Designing a minibinder for tuliposide A-converting enzyme 2

The target is tuliposide A-converting enzyme 2 from Cyperoideae, and the sequence used here may be just one domain of it. The binding site consists mainly of beta strands and a loop that links two of them.

Target sequence: MDTDKEIQFEFYPTITVYKSGRIERFSRQTVPASVNPATGVTSKDVVIYSSTGLWVRLYLPKLTNPSEHKLSVVVYYHGGAFMIGSAADSLNHNYLNRLVADANIIAVSVDYRLAPEYPLPIGYDDSMAAF

Starting binder, 70 residues: SLVEALVEMLAAFLEDGEKKYPVIIVYPDGDIDVYIGPTDDFEEYIPDDDVTVTVYELENGSKIVVIEYN

Computed backbone of the complex, before any changes:
């Protein structure tokens, strides 16, 4: 009788969906966008499609004067099989701060929408819209 | 859009520094390159191809230019 404890679908430990509609996901630590003190890389969160709320975390490397810089833009999609994760995850954030500093690029970390709240192909379409 | 987000971020980054002149090039396949230098030389980046050029002038004299292939 308690649908909030009765499992509809589970892929342990990644995600559990209860018959009530409640969803439990593997918890990932998130961190805010910032200026990374170790690298000088600046990150900022920006909504790129207001209609869906699709947003990205942009990473800009420290630009040293007076040199001219060529910066390729790299689009990054976090792991999680369209069911868990966020552009704000600390592991992804730490990785991208280092990548951007080392490769001297601009990185775009896409916060694609997650199943099952947003069934596929929504997360795939979000990823393609950012690409 | 991603390009608008890049312009916004670059504008914020440039507000407190020496003048810089980013040129954002958006290729037909969607790839993006950003060139950032101390001189306002964006016209040298304009190809013979059909492109749209948008210029954003900042209050400190910096200029962000977007060159988009049509």
């Amino acid at each position: 009788m308690d649908t909030d404890k009765e499992i509809q679908f589970e892929f342990y430990p990644t995600i559990t969906v209860y018959k009530s509609g409640r969803i439990e996901r593997f918890s990932r630590q998130t961190v805010p966008a910032s200026v990374n003190p170790a690298t000088g890389v600046t990150s900022k969160d920006v909504v790129i499609y207001s209609s869906t709320g699709l947003w990205v975390r942009l990473y800009l490397p420290k630009l040293t004067n007076p040199s001219e810089h060529k910066l390729s833009v790299v689009v990054y999609y976090h792991g999680g099989a369209f069911m868990i994760g966020s552009a704000a995850d600390s592991l992804n954030h730490n990785y991208l701060n280092r990548l951007v500093a080392d490769a001297n690029i601009i990185a775009v970390s896409v916060d694609y929408r997650l199943a099952p709240e947003y069934p596929l192909p929504i997360g795939y379409d979000d990823s393609m819209a950012a690409f | 859009s991603l390009v608008e987000a890049l312009v916004e971020m670059l504008a914020a980054f440039l507000e407190d520094g020496e003048k810089k002149y980013p040129v954002i090039i958006v290729y037909p396949d969607g790839d993006i390159d950003v060139y950032i230098g101390p001189t306002d030389d964006f016209e040298e980046y304009i190809p013979d191809d059909d492109v749209t050029v948008t210029v954003y002038e900042l209050e400190n004299g910096s200029k962000i230019v977007v060159i988009e292939y049509n």

Every structure and outcome described here is a computed prediction, and none comes from an experiment.

At the start, the binder's first helix lies across a largely hydrophobic surface that includes target Val46, Leu58, Leu60, Leu63 and Val108. The binder's second strand pairs with the target's backbone at His69, Leu71 and Val73. Each variant makes one edit to the running best, which is initially this starting design.

What happens with p.Ala5Lys, in the binder's first helix? Predicted binding is weaker. Ala5 rests against target Val46, whereas the long, charged lysine reaches target Tyr49 and Ala129 and hydrogen bonds to both. Contacts shift elsewhere too: binder Asp16 gains a salt bridge to target Lys44, but binder Ile32 loses its hold on target Val73. Lysine probably cannot fit where alanine sits, and the binder moves to accommodate it.

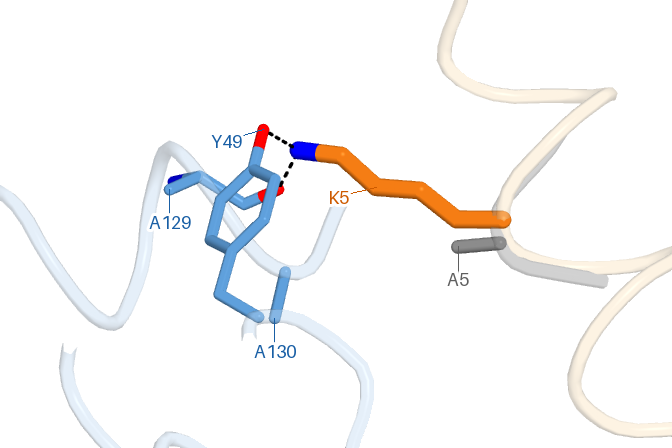
The p.Ala5Lys site with target Tyr49, Ala129 and Ala130 in blue, the new side chain in orange and the old one, overlaid on the new pose, in gray. Dashes in these pictures mark polar contacts in a single prediction; a bond that most other predictions lack is treated as absent in the text.

How does p.Leu10Val fare, further along that helix? Predicted binding is essentially unchanged. Leu10 touches target Leu60, while the shorter valine has no consistent contact with the target. Binder Met9 and Phe13 also cover Leu60, which may make this contact dispensable. With no gain, Leu10 stays.

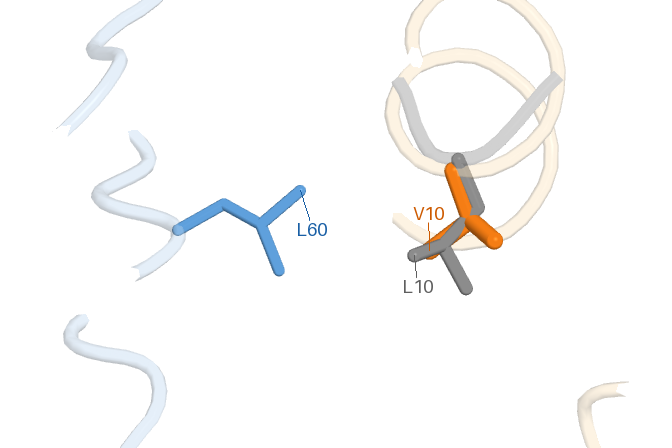
The p.Leu10Val site with target Leu60.

What does p.Leu2Gly do at the start of the helix? The variant ranks lower. Leu2 makes hydrophobic contact with target Val108, but glycine has no side chain and only grazes target Ala130 and Phe131. The backbone hydrogen bond from binder Ile32 to target Val73 also goes. The leucine seems to help secure this end of the interface.

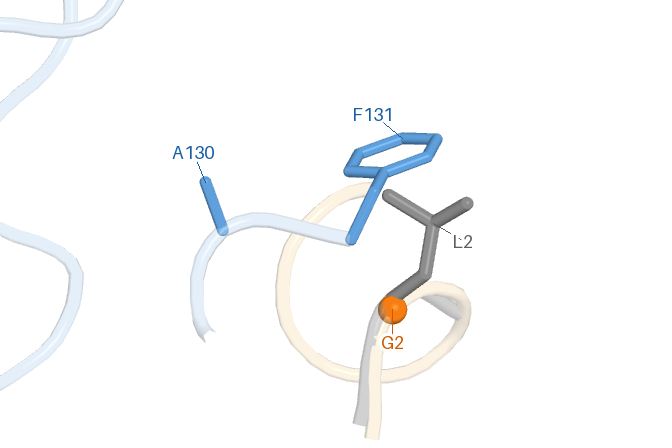
The p.Leu2Gly site with target Ala130 and Phe131, the earlier binder overlaid on the new pose.

What follows from p.Tyr45Phe, in a binder loop? The ranking is about the same. Tyr45 hydrogen bonds to target Glu68, and phenylalanine, lacking the hydroxyl, makes only slight contact with it. The bond appears to be worth little, as is common where water can take over as the partner.

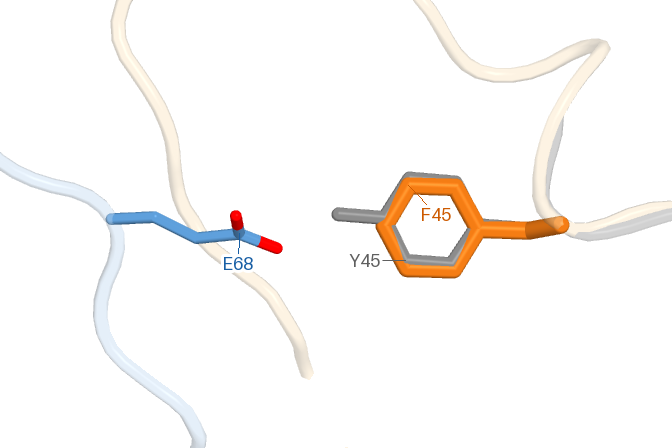
The p.Tyr45Phe site with target Glu68.

And p.Tyr45Trp, with a larger ring? It is predicted to bind about as well as the running best. Tryptophan lies against target Glu68 instead of hydrogen bonding to it. The position tolerates each of these aromatic rings, and Tyr45 is retained.

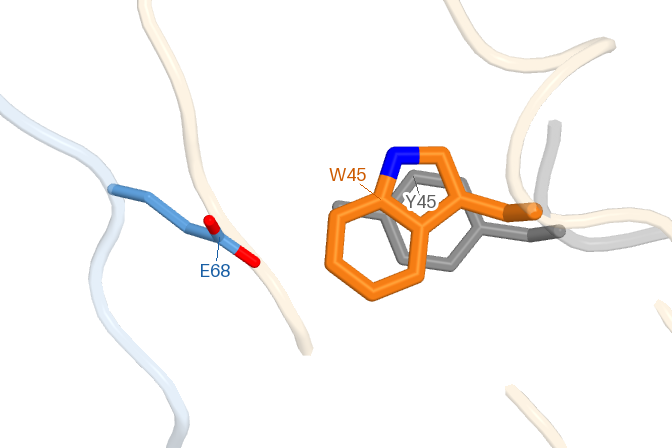
The p.Tyr45Trp site with target Glu68.

What is the effect of p.Leu6Asn, in the first helix? The predicted loss is large. Leu6 only brushes target Leu58, Val73 and Ile106, yet with asparagine the complex cannot be modelled with confidence, so the new contacts are unknown. A polar amide may be costly in these hydrophobic surroundings, or the leucine may support the binder's own fold.

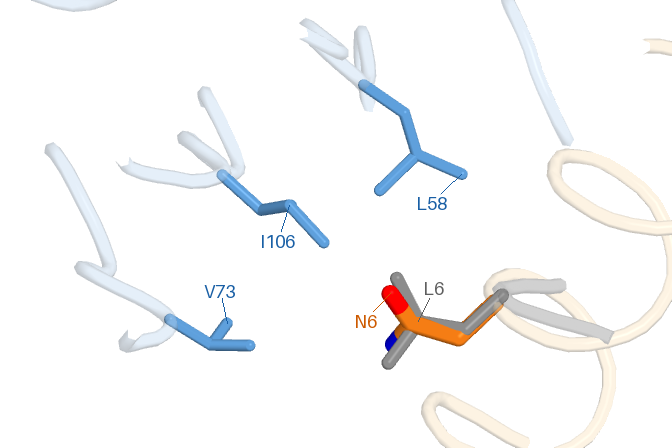
The p.Leu6Asn site with target Leu58, Val73 and Ile106, the variant overlaid on the earlier pose.

How does p.Phe13Tyr compare, later in the helix? Predicted binding is stronger. Tyrosine keeps phenylalanine's contacts with target Leu60 and Leu63 and adds a hydrogen bond to the Leu63 backbone. Binder Glu8 now meets target Lys44 and binder Lys20 meets target Leu63, although binder Ile32 loses its backbone bond to target Val73. The likely benefit is a hydroxyl that finds a partner without disturbing the ring's packing. This variant becomes the running best.

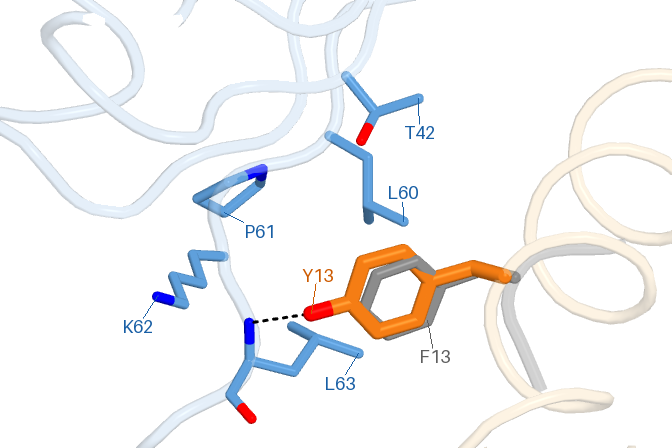
The p.Phe13Tyr site with target Thr42, Leu60, Pro61, Lys62 and Leu63.

What comes of p.Ala5Ser? It is expected to be a weaker binder than the Tyr13 design. Serine still touches target Val46, but the nearby backbone bond between binder Ser1 and target Ile48 is lost, as are the contacts of binder Glu8 with target Lys44 and binder Ile36 with target Leu63. Serine is more polar than alanine and less favorable in a helix, and either property could unsettle this end of the binder.

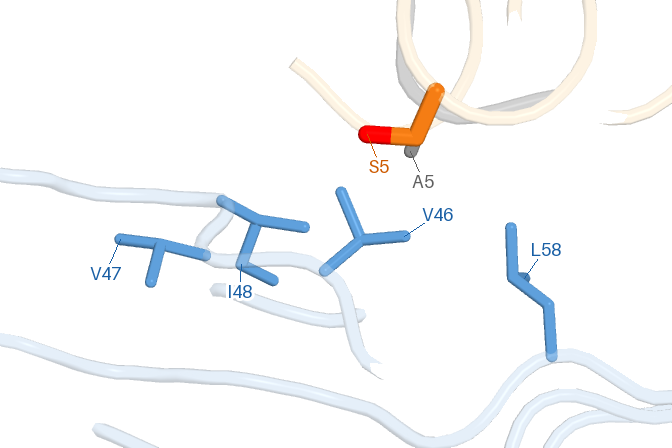
The p.Ala5Ser site with target Val46, Val47, Ile48 and Leu58.

What about p.Ile36Val, on the binder's second strand? It ranks level with the running best. Valine gives up isoleucine's contacts with target Leu63 and Leu71, but still touches target His69 and keeps the backbone hydrogen bonding to it. The extra reach of isoleucine seems to add little, though Ile36 remains in place.

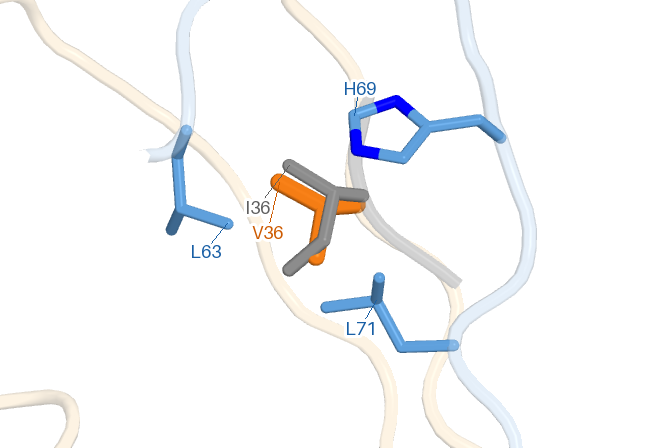
The p.Ile36Val site with target Leu63, His69 and Leu71.

How does p.Lys20Tyr, in a binder loop, turn out? The result is a predicted loss. Lys20 leans on target Leu63, whereas tyrosine merely skims target Leu63, Thr64 and Asn65. Binder Met9 gains contacts, but binder Glu8 parts from target Lys44. A flexible lysine may settle against this target loop more easily than a rigid ring.

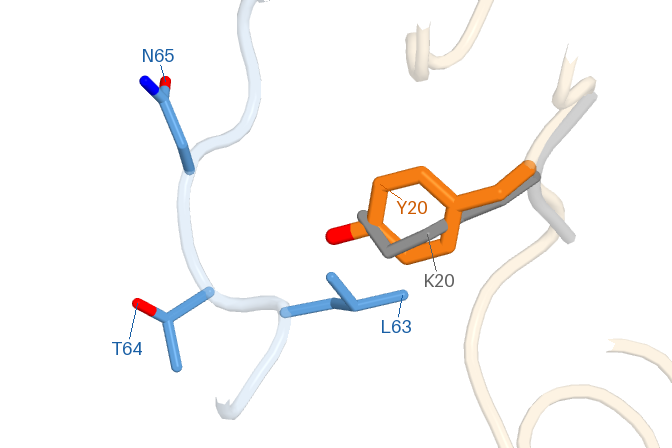
The p.Lys20Tyr site with target Leu63, Thr64 and Asn65.

What does p.Leu6Gly bring? Predicted binding is much weaker. Leucine's light contacts with target Leu58 and Ile106 shrink to a trace of contact with Leu58. Binder Ser1 loses its bond to target Ile48, and binder Ile36 loses a hydrogen bond to target His69. Since asparagine also fares badly, Leu6 probably provides hydrophobic bulk that holds the helix in position, a role its sparse target contacts do not reveal.

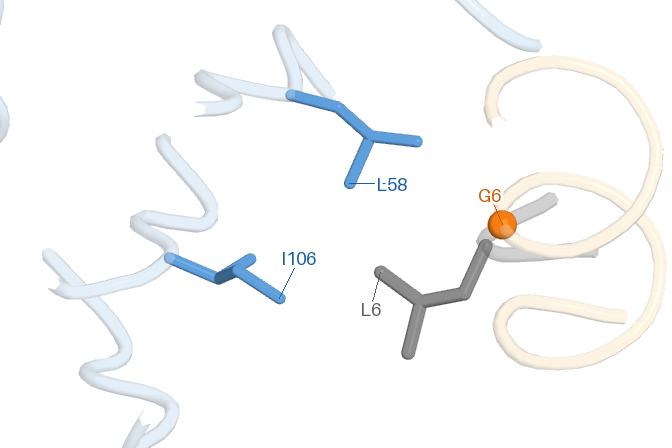
The p.Leu6Gly site with target Leu58 and Ile106.

Where does p.Ile32Val, on the second strand, leave the design? There is no appreciable change in predicted binding. Both side chains rest against target Val73, and both are beta-branched and well suited to a strand. Valine appears to be large enough, but it brings no advantage and is not adopted.

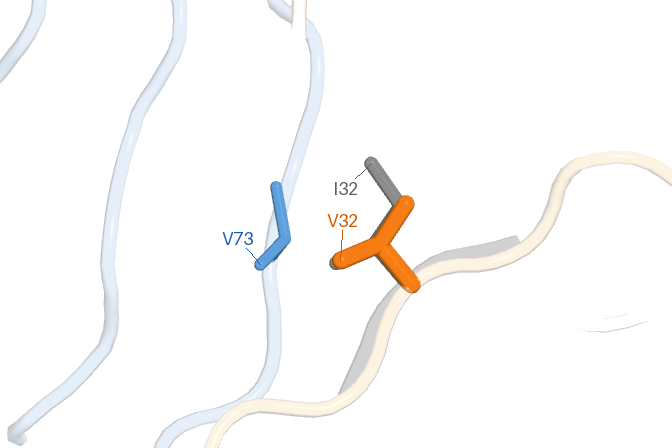
The p.Ile32Val site with target Val73.

What is the outcome of p.Ala5Asp? The variant ranks far lower. Aspartate stays beside target Val46, placing a negative charge against a hydrophobic side chain. As with serine, binder Ser1 loses its bond to target Ile48 and binder Glu8 leaves target Lys44, and binder Ile36 also drops a hydrogen bond to target His69. Together, the lysine, serine and aspartate results suggest that this spot suits a small, nonpolar residue.

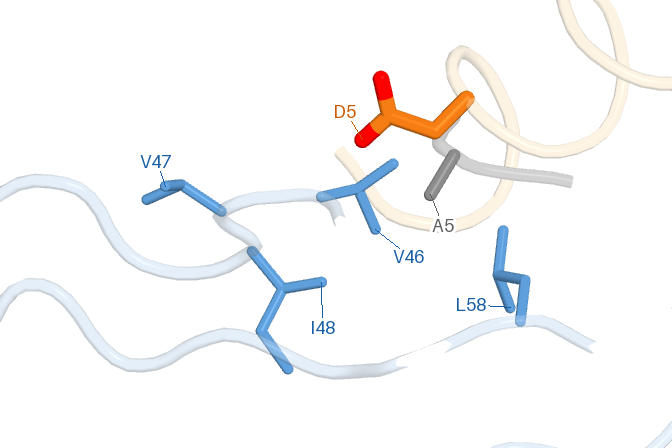
The p.Ala5Asp site with target Val46, Val47, Ile48 and Leu58.

How does p.Leu6Asn behave with Tyr13 present? It is predicted to bind far worse than the running best. Leucine lightly touches target Leu58 and Ile106, and its replacement again leaves no reliable model of the complex. Whatever Tyr13 adds does not appear to compensate for the missing leucine.

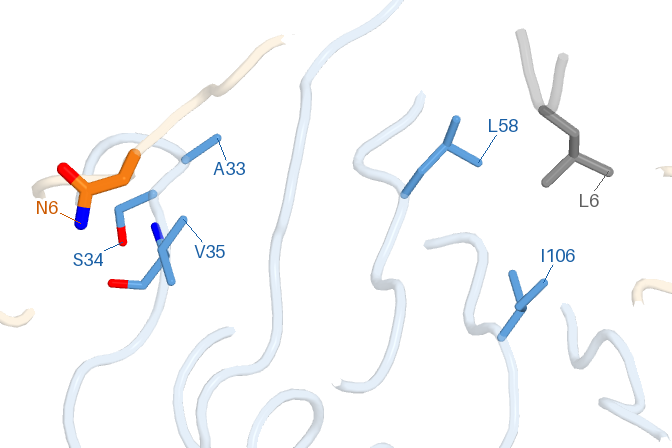
The p.Leu6Asn site with target Ala33, Ser34, Val35, Leu58 and Ile106, the variant overlaid on the earlier pose.

What happens with p.Tyr13His? Predicted binding weakens. Histidine still touches target Leu60 and Leu63 but makes no hydrogen bond to the Leu63 backbone. A new salt bridge between binder Glu8 and target Lys44 does not offset the change. Phenylalanine also lacks the hydrogen bond and also ranks below tyrosine, which supports a role for the hydroxyl.

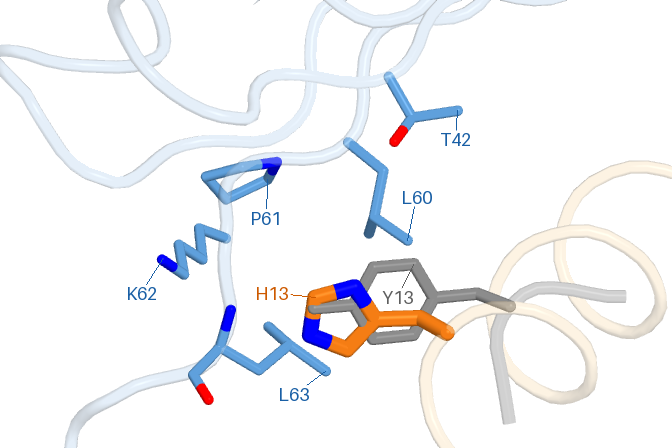
The p.Tyr13His site with target Thr42, Leu60, Pro61, Lys62 and Leu63.

What does p.Ala12Asp do at the neighboring helix position? It gives a predicted gain. Ala12 has no lasting contact with the target, while aspartate forms a salt bridge with target Lys44. Binder Glu8, one helical turn away, also bridges to Lys44, and binder Ile32 regains its backbone bond to target Val73. Unlike at position 5, the acid here has an opposite charge within reach, which plausibly explains the benefit. This variant takes over as the running best.

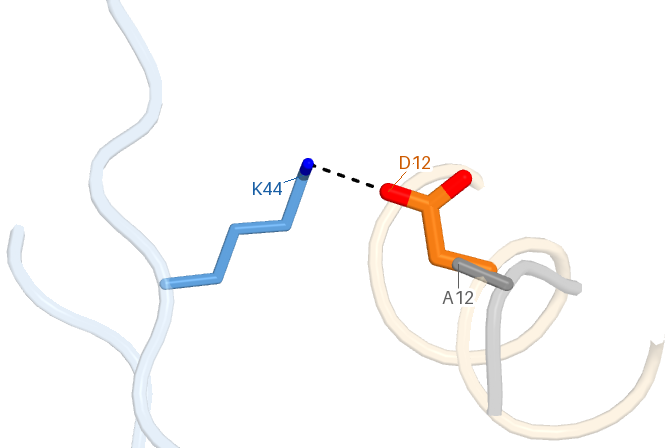
The p.Ala12Asp site with target Lys44.

How does p.Ile36Met fare on the second strand? It ranks below the Asp12 design. Methionine keeps the contact with target Leu63 and the backbone pairing with target His69, and binder Asp41 no longer sits near the like charge of target Glu68, so the contacts do not explain the loss. One possibility is that beta-branched isoleucine and valine steady the strand better than flexible methionine.

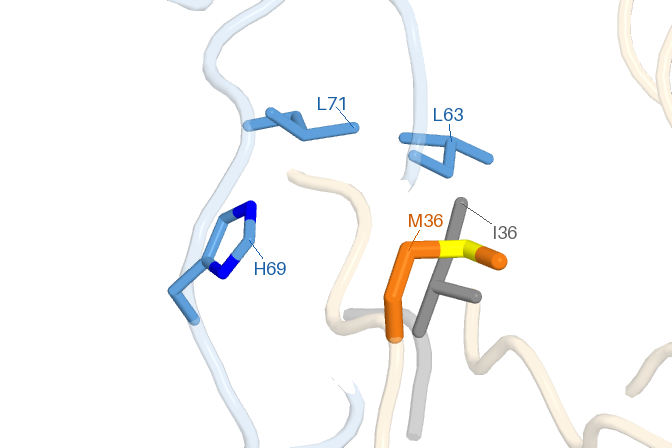
The p.Ile36Met site with target Leu63, His69 and Leu71.

The best design overall carries p.Ala12Asp/p.Phe13Tyr. It ranks far higher than the starting binder, and its interface is predicted with confidence.

Final sequence: SLVEALVEMLADYLEDGEKKYPVIIVYPDGDIDVYIGPTDDFEEYIPDDDVTVTVYELENGSKIVVIEYN

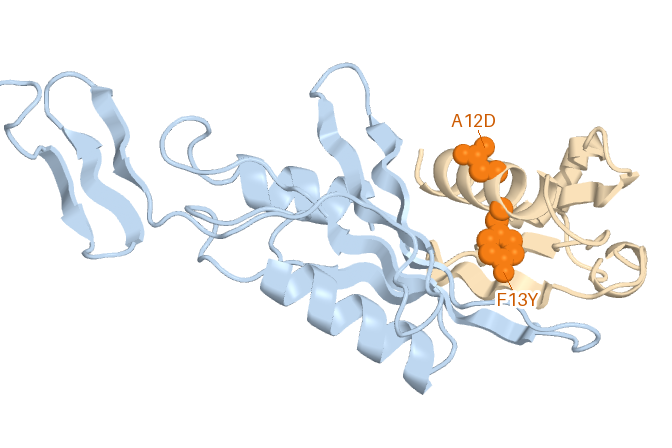
The whole final complex, with the target in pale blue, the binder in pale orange and the side chains from p.Ala12Asp/p.Phe13Tyr as orange spheres.

What does this target want from a binder? The predictions favor a helix with a hydrophobic face: Leu2 against target Val108, a small nonpolar Ala5 against target Val46, and a bulky Leu6 near target Leu58 and Ile106. Met9 covers target Leu58 and Leu60, though no variant tests it. They also favor polar groups with specific partners, namely Tyr13 bonding to the target Leu63 backbone and Asp12 joining Glu8 at target Lys44. Binder Lys20 adds contact with target Leu63.

Beside the helix, the predictions favor a strand that pairs with target His69, Leu71 and Val73, with isoleucine or valine at binder positions 32 and 36. Binder position 10 accepts valine, and position 45 accepts other aromatic rings. The changes they disfavor most are glycine or asparagine at binder position 6 and aspartate at 5, followed by lysine or serine at 5, glycine at 2, histidine at 13, tyrosine at 20 and methionine at 36.